The target was a peptidyl-prolyl cis-trans isomerase.

Target sequence: MKVATIKTNRGDIRVELFEDKVPKTVANFEKLAGDGFYDGLKFHRVIDDFMVQTGCPHGTGTGDAGYKFDDEFHPDLKHDGPGVLSMANAGPNTNGSQFFITHVETSWLDGKHSVFGKVLGEGQEVVDAIKQGDVMEKVSVGEE

Starting minibinder sequence: DEEEIEELIEKLEDLIDEVIKNKSFSEKQTKSIVEFALDEIETKDEDDISFAIYILEGFLEENQ

Folding the sequences together gives this model.
């Protein structure tokens, strides 16, 4: 099982990454994490009862990576509750580095935003405590 | 580009009006989605505003 650890100033969020179902999206996240791209980035948007958004160093998702990539959907992966990791975008096939983690079910996003992970264990308590301006201090990816 | 950003803002403002006018949405959902959209407008960032447009378009499509 591929697992990301997002260390924040509020605590750690462990995330299962759905590599088997959405390999391109997970590979992008893993590459950015391994390059240190996410380290020190803020949760620049936090909307209660919706989601927390991060992964943008300058308010853009595409400037630093130099590329966009296509949506990757899997029928078993839906915005069906809290703790869903999904890609922010600027419309179809515009994925970059930005992603969000849900507070609640956001099923209207199904088929529009690529779901690629879920929060494990008690990590949702950390997600729910995140405030705008909080920081991902370190993002690492490993097995298990 | 200021012209592209202003066009996107106008479109997003129209979508916000549609969400507010549609009484089939819960008050809580409307509040969260409108707050999100207004916050993205304040960034003046093309990608942030486009994200909000796409989110609101999906929200309206799902709920007619």
């Amino acid at each position: 099982m591929k697992v990301a650890t997002i260390k924040t100033n509020r605590g750690d969020i462990r995330v299962e990454l759905f590599e088997d179902k959405v390999p391109k999206t997970v590979a992008n996240f893993e590459k950015l994490a391994g390059d240190g791209f996410y380290d020190g980035l803020k949760f620049h948007r936090v909307i209660d009862d919706f989601m927390v958004q991060t992964g943008c160093p300058h308010g853009t998702g595409t400037g630093d990576a130099g590329y966009k990539f296509d949506d990757e959907f899997h029928p078993d992966l839906k915005h069906d509750g809290p703790g869903v990791l999904s890609m922010a975008n600027a419309g179809p096939n515009t994925n970059g580095s930005q992603f969000f983690i849900t507070h609640v079910e956001t099923s209207w996003l199904d088929g529009k935003h690529s779901v690629f992970g879920k929060v494990l264990g008690e990590g949702q308590e950390v997600v729910d405590a995140i405030k705008q301006g909080d920081v991902m201090e370190k993002v690492s990816v490993g097995e298990e | 580009d200021e012209e592209e950003i202003e066009e996107l803002i106008e479109k997003l403002e129209d979508l916000i009006d549609e969400v507010i006018k549609n009484k089939s949405f819960s008050e809580k959902q409307t509040k969260s989605i409108v707050e999100f959209a207004l916050d993205e407008i304040e960034t003046k960032d093309e990608d942030d505003i486009s994200f909000a447009i796409y989110i609101l378009e999906g929200f309206l499509e799902e709920n007619q």

All structures and effects on binding reported here were computational predictions, and none was measured.

Round 1 introduced G58->A, and the predicted interface was likely better than that of the starting design. In the binder's third helix, G58 had only grazed target W108 and K112, whereas alanine rested against K112. The added methyl group may have filled a small gap, and alanine also favors a helix more than glycine does. This variant became the working design.

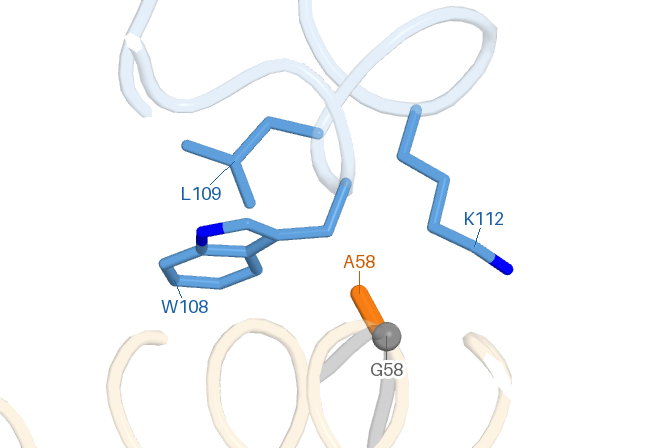
G58->A beside target W108, L109 and K112, with the old residue in gray, the new one in orange and the target residues in blue. Here and below, any dashes link polar atoms that lie close in one sampled model; the text counts only contacts that most of the models share.

For the binder carrying Q29->R in round 2, predicted association was favored over that of the working design. Binder Q29, in helix 2, had scarcely reached target W108. The longer arginine lay against that ring and formed both a salt bridge with target E105 and a hydrogen bond to its backbone. Added reach and a complementary charge plausibly explained the gain, and the mutation was kept.

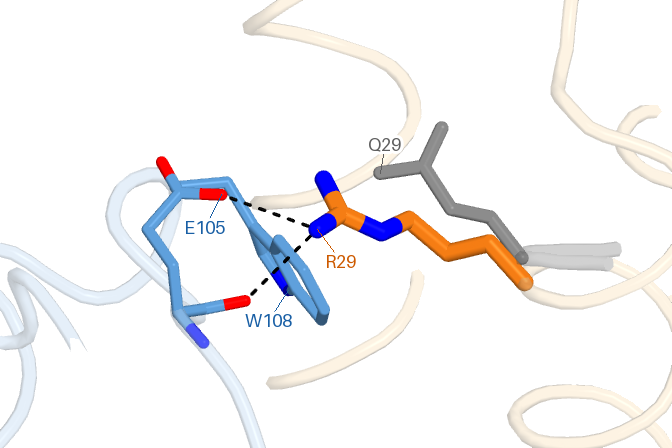
Q29->R with target E105 and W108.

In round 3, the modeled complex suggested that T43->E/D45->S loosened binding. In helix 2, binder E43 formed a salt bridge with target R45, which the threonine had only brushed. In the adjoining binder loop, S45 gave up most of the contact that aspartate had made with target T62. The new charge pair was apparently not enough, although the loss could not be assigned to either mutation. Both were dropped.

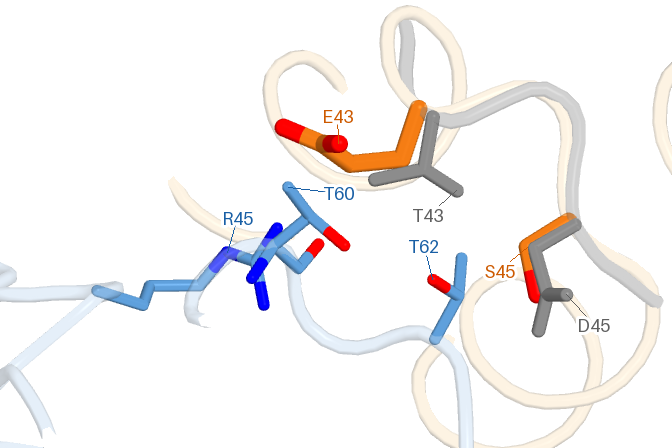
T43->E/D45->S with target R45, T60 and T62.

Round 4 placed F36->Y/I55->V in the working design and shifted predicted binding very unfavorably. In helix 2, binder Y36 retained the phenylalanine's contacts with target R45, I47, F50 and M51. In helix 3, V55 kept target L109 but lost H113. Nearby, binder F51 left target Q53 and H113 and met A90, which binder S50 no longer contacted. The added hydroxyl, the smaller aliphatic side chain or both may have disturbed this packing. Neither mutation was retained.

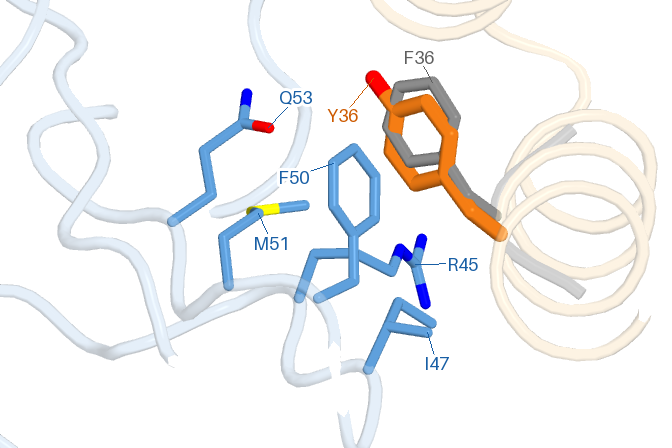
F36->Y with target R45, I47, F50, M51 and Q53.

With A58->P in round 5, the computed interface was likely far worse than that of the working design. Proline still touched target K112, and binder I55 gained a backbone hydrogen bond to target W108, but the salt bridge from binder E61 to K112 disappeared. Proline lacks the amide hydrogen needed within a helix, so distortion of helix 3 was a reasonable explanation. Alanine stayed.

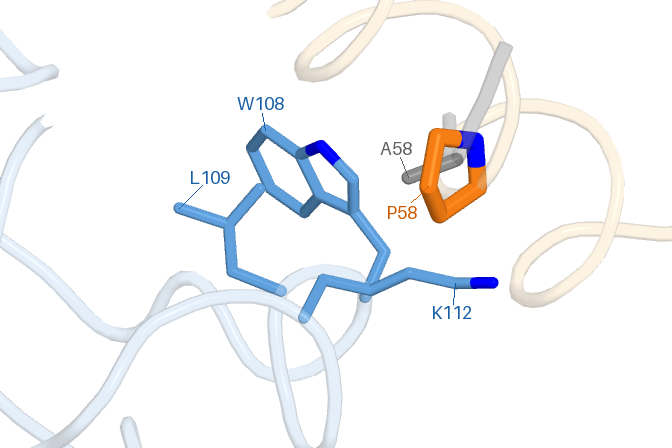
A58->P with target W108, L109 and K112.

In round 6, the binder carrying S50->Y was predicted to associate on par with the working design. Both serine and tyrosine at this helix 3 position contacted target A90, and elsewhere binder D39 gained a salt bridge with target R45. The large ring found no additional partner, which suggested that the site had room for bulk but little use for it. Serine was retained.

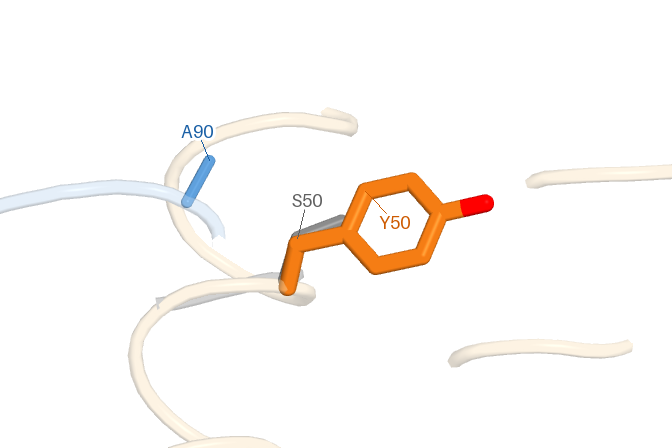
S50->Y with target A90.

The round 7 model indicated that F59->L tightened binding. At this position in the binder's third helix, leucine leaned on target W108 just as phenylalanine had, while binder K28 lost its salt bridge with target D49. These contacts did not explain the improvement, though the smaller aliphatic side chain may have fitted the tryptophan more comfortably. L59 entered the working design.

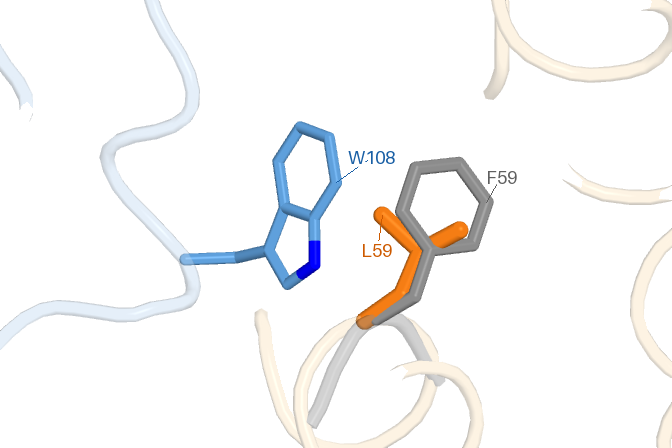
F59->L with target W108.

Introduced alone in round 8, I55->V left predicted binding about where it was. Binder V55 again held target L109 and lost H113, so that contact appeared dispensable at this position. The result pointed to F36->Y, or its combination with valine, as the source of the large loss in round 4, with the caveat that the working design had since acquired L59. Isoleucine was kept.

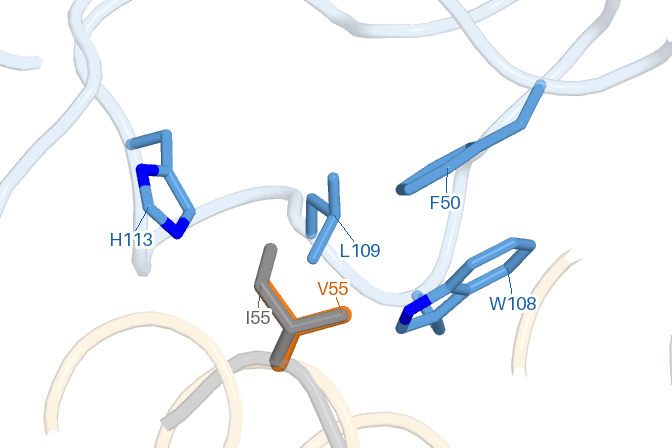
I55->V with target F50, W108, L109 and H113.

Round 9 tested I33->V/D48->L, and the modeled interface was likely worse than that of the working design. In helix 2, binder V33 still reached target W108 but no longer F50. In helix 3, replacing binder D48 with leucine moved its contact from target G61 to T60, and binder E40 also lost its packing against target R45. Reduced coverage of the aromatic residues or removal of the charge could have contributed, but the two were not separated. The pair was discarded.

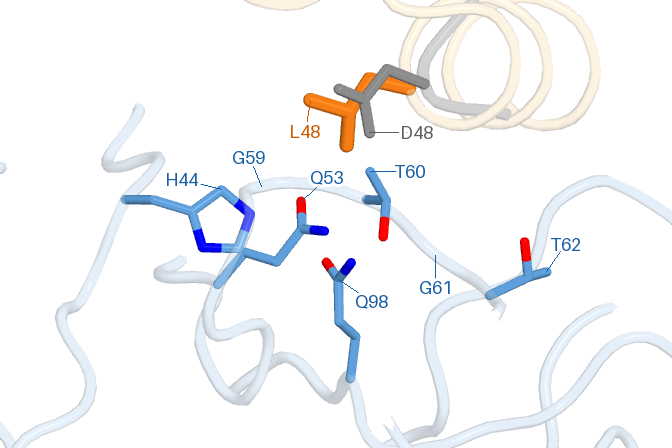
Binder D48->L with nearby target residues, including Q53, T60, G61 and T62.

For I55->D in round 10, predicted association was strongly disfavored relative to the working design. Binder D55 remained against target L109 and replaced the isoleucine's packing against target H113 with a hydrogen bond. That bond probably could not repay the cost of stripping water from a carboxylate in largely nonpolar surroundings. Since valine had been tolerated, charge seemed a likelier cause than reduced size. The mutation was rejected.

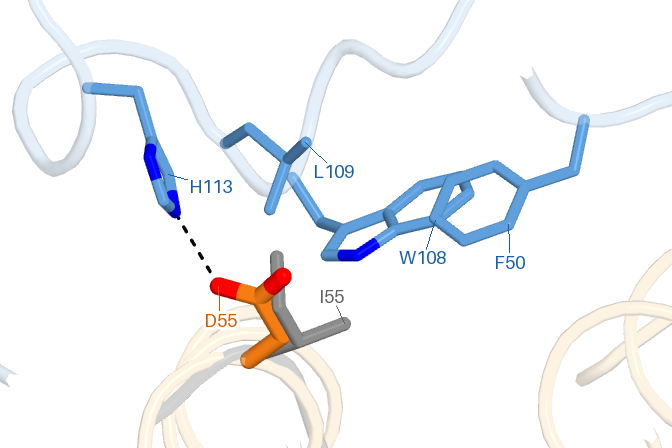
I55->D with target F50, W108, L109 and H113.

Round 11 repeated A58->P, now alongside binder L59, and the model suggested looser binding. Proline contacted target W108 as well as K112 this time, yet binder E61 again lost its salt bridge with K112. The penalty was less severe than in round 5, but its recurrence supported the inference that helix 3 accommodated proline poorly. The working design was unchanged.

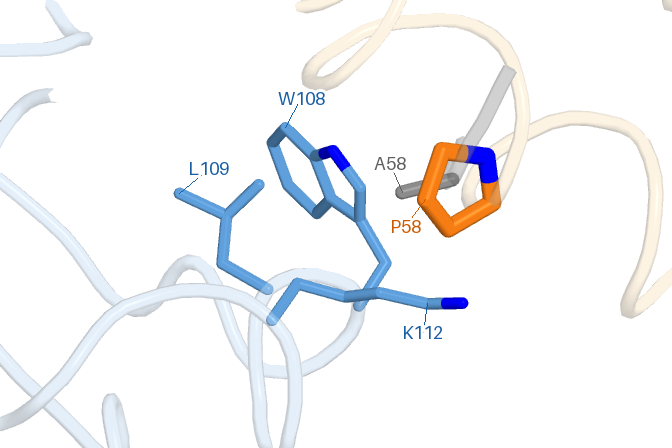
A58->P beside target W108, L109 and K112.

In round 12, D39->S/I55->V produced no appreciable shift in expected binding. In helix 2, binder S39 formed a hydrogen bond with target R45, against which the aspartate had rested, and binder V55 once more kept target L109 without H113. Because valine alone had been neutral, the serine appeared roughly neutral too, perhaps because it still gave the arginine a polar partner. Neither was carried forward.

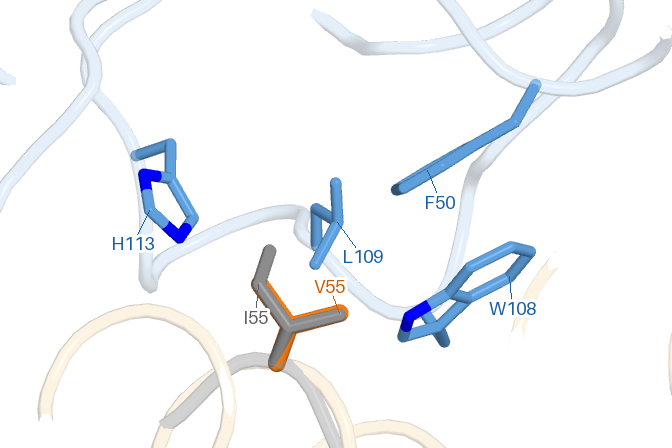
I55->V among target F50, W108, L109 and H113.

With S32->A/I33->M in round 13, the predicted interface was likely better than that of the working design. In helix 2, binder A32 gave up the serine's hydrogen bond to the backbone of target D48 and only skimmed target I47, D48, D49 and F50. Binder M33 kept the contacts with target F50 and W108, while binder K28 drew away from target D49. The contacts alone did not account for the gain. Flexible methionine may have fitted the aromatic rings better, or alanine may have steadied the helix, but neither was tested alone. Both were adopted.

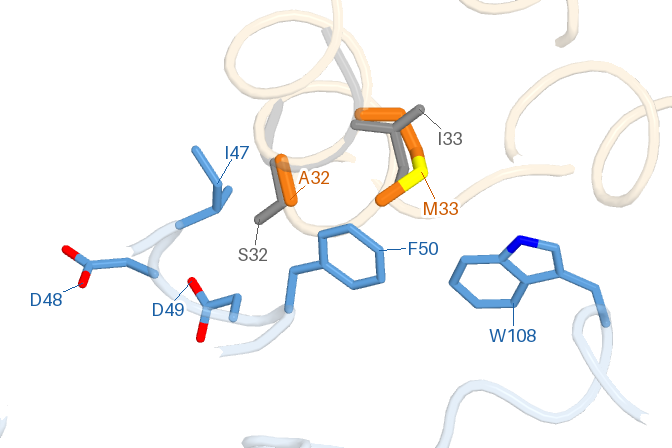
S32->A/I33->M with target I47, D48, D49, F50 and W108.

For the binder carrying K28->R in round 14, computed association was comparable to that of the working design. The lysine in helix 2 had been in marginal contact with target D49, whereas arginine lay against it and restored a salt bridge. Together with round 7, where the design improved despite losing this bridge, the result suggested that the charge pair contributed little. Lysine remained.

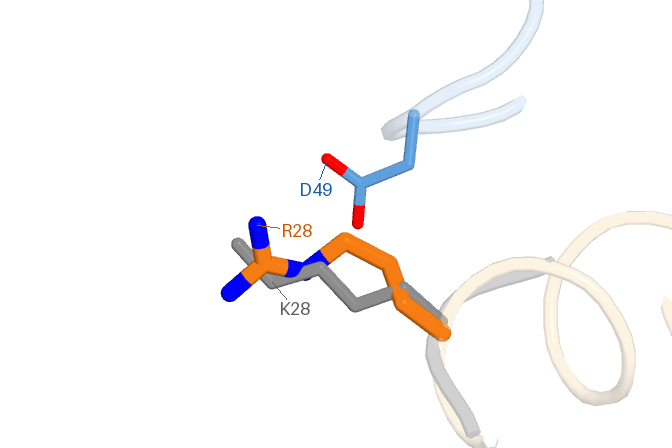
K28->R with target D49.

The modeled complex in round 15 suggested that E40->V strengthened binding. In helix 2, binder V40 stayed in contact with target R45 but could not form the glutamate's salt bridge, and binder D48 paired with the arginine instead. R45 thus kept an acidic partner while gaining a nonpolar neighbor. Relief of crowding among the binder's carboxylates may also have helped. The mutation joined the working design.

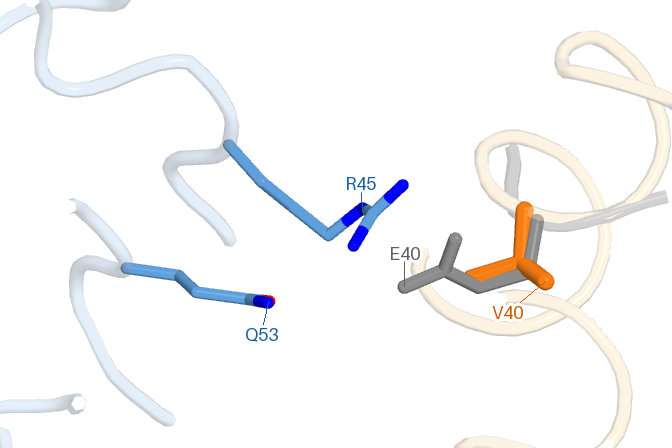
E40->V with target R45 and Q53.

In round 16, A32->M shifted predicted binding unfavorably. Binder M32 pressed against target D49 and F50, which alanine had only lightly touched, but binder I55 lost its backbone hydrogen bond to target W108. The bulkier residue may have altered how the binder sat on the target, gaining local contact at the expense of the fit elsewhere. Alanine was retained.

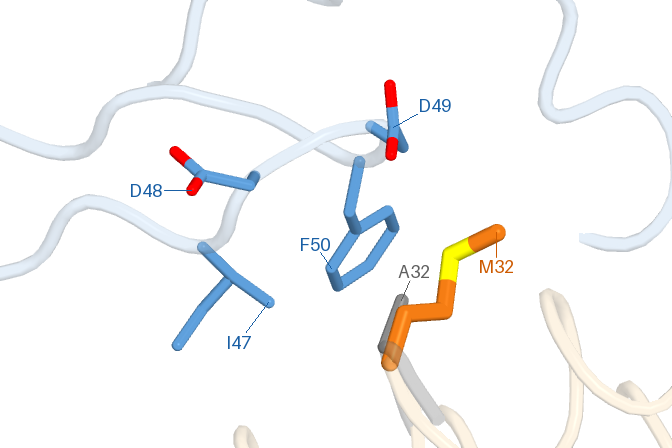
A32->M with target I47, D48, D49 and F50.

Round 17 examined D39->E, whose computed interface was likely equal to that of the working design. Binder E39 reached target Q132 with a hydrogen bond and still touched target R45, but the aspartate's salt bridge was gone, as was the contact between binder V40 and R45. These gains and losses may have canceled out. The mutation was not kept.

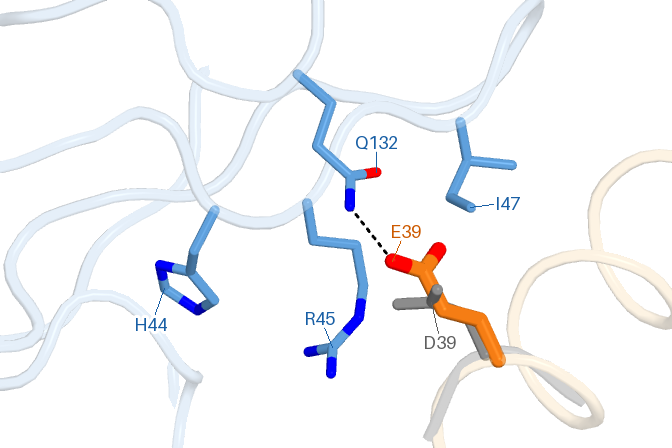
D39->E with target H44, R45, I47 and Q132.

For I55->Q in round 18, predicted association was disfavored relative to the working design. Binder I55 had by then been contacting target F50, L109 and H113, with a backbone hydrogen bond to W108. Glutamine preserved only the L109 and H113 contacts. Elsewhere, binder A58 gained contact with target W108, and binder V40 lost contact with target R45. As with aspartate, a polar group appeared ill suited to this site, although the neutral amide cost less. Isoleucine stayed.

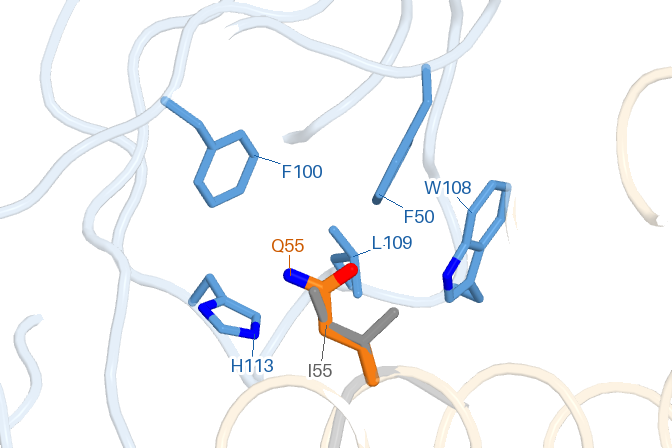
I55->Q with target F50, F100, W108, L109 and H113.

The best design overall was the one reached in round 15, carrying Q29->R/S32->A/I33->M/E40->V/G58->A/F59->L. Its predicted binding was far better than that of the starting design, and its interface was modeled with confidence.

Final sequence: DEEEIEELIEKLEDLIDEVIKNKSFSEKRTKAMVEFALDVIETKDEDDISFAIYILEALLEENQ

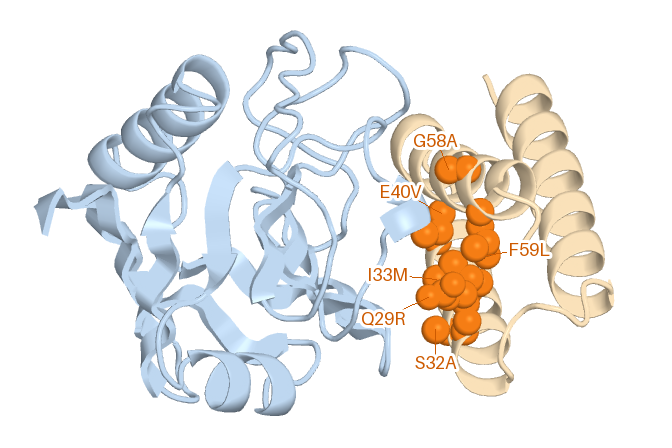
The whole final complex, with the target in pale blue, the binder in pale orange and the side chains that differ from the start as orange spheres.

Taken together, the predictions favored a largely nonpolar face formed by binder helices 2 and 3. Binder F36 covered target R45, I47, F50 and M51, and binder I55 met target F50, L109 and H113. Position 55 did best with a branched aliphatic residue, either isoleucine or valine. Binder F51 lay against target Q53, A88, N89 and H113, and binder Y54 against target N89, G91, P92 and K112, although neither aromatic residue was varied. Around target W108, the favored binder residues were arginine at 29, leucine at 59 and methionine at 33, the last in combination with alanine at 32. R29 kept its tryptophan contact in the final model, but not its bonds to target E105. Beside target K112, alanine was preferred at binder position 58, with binder E61 supplying a salt bridge. Target R45 was best served by acidic partners at binder positions 39 and 48 and a valine at 40, though position 39 also tolerated serine or glutamate.

The predictions argued against proline at binder position 58, a charged or polar side chain at 55, bulk at 32 and probably tyrosine at 36. Extra bulk at binder position 50 and a restored salt bridge at 28 brought no expected benefit. On this target, they generally favored well-fitted nonpolar side chains on intact helices over the simple addition of polar contacts.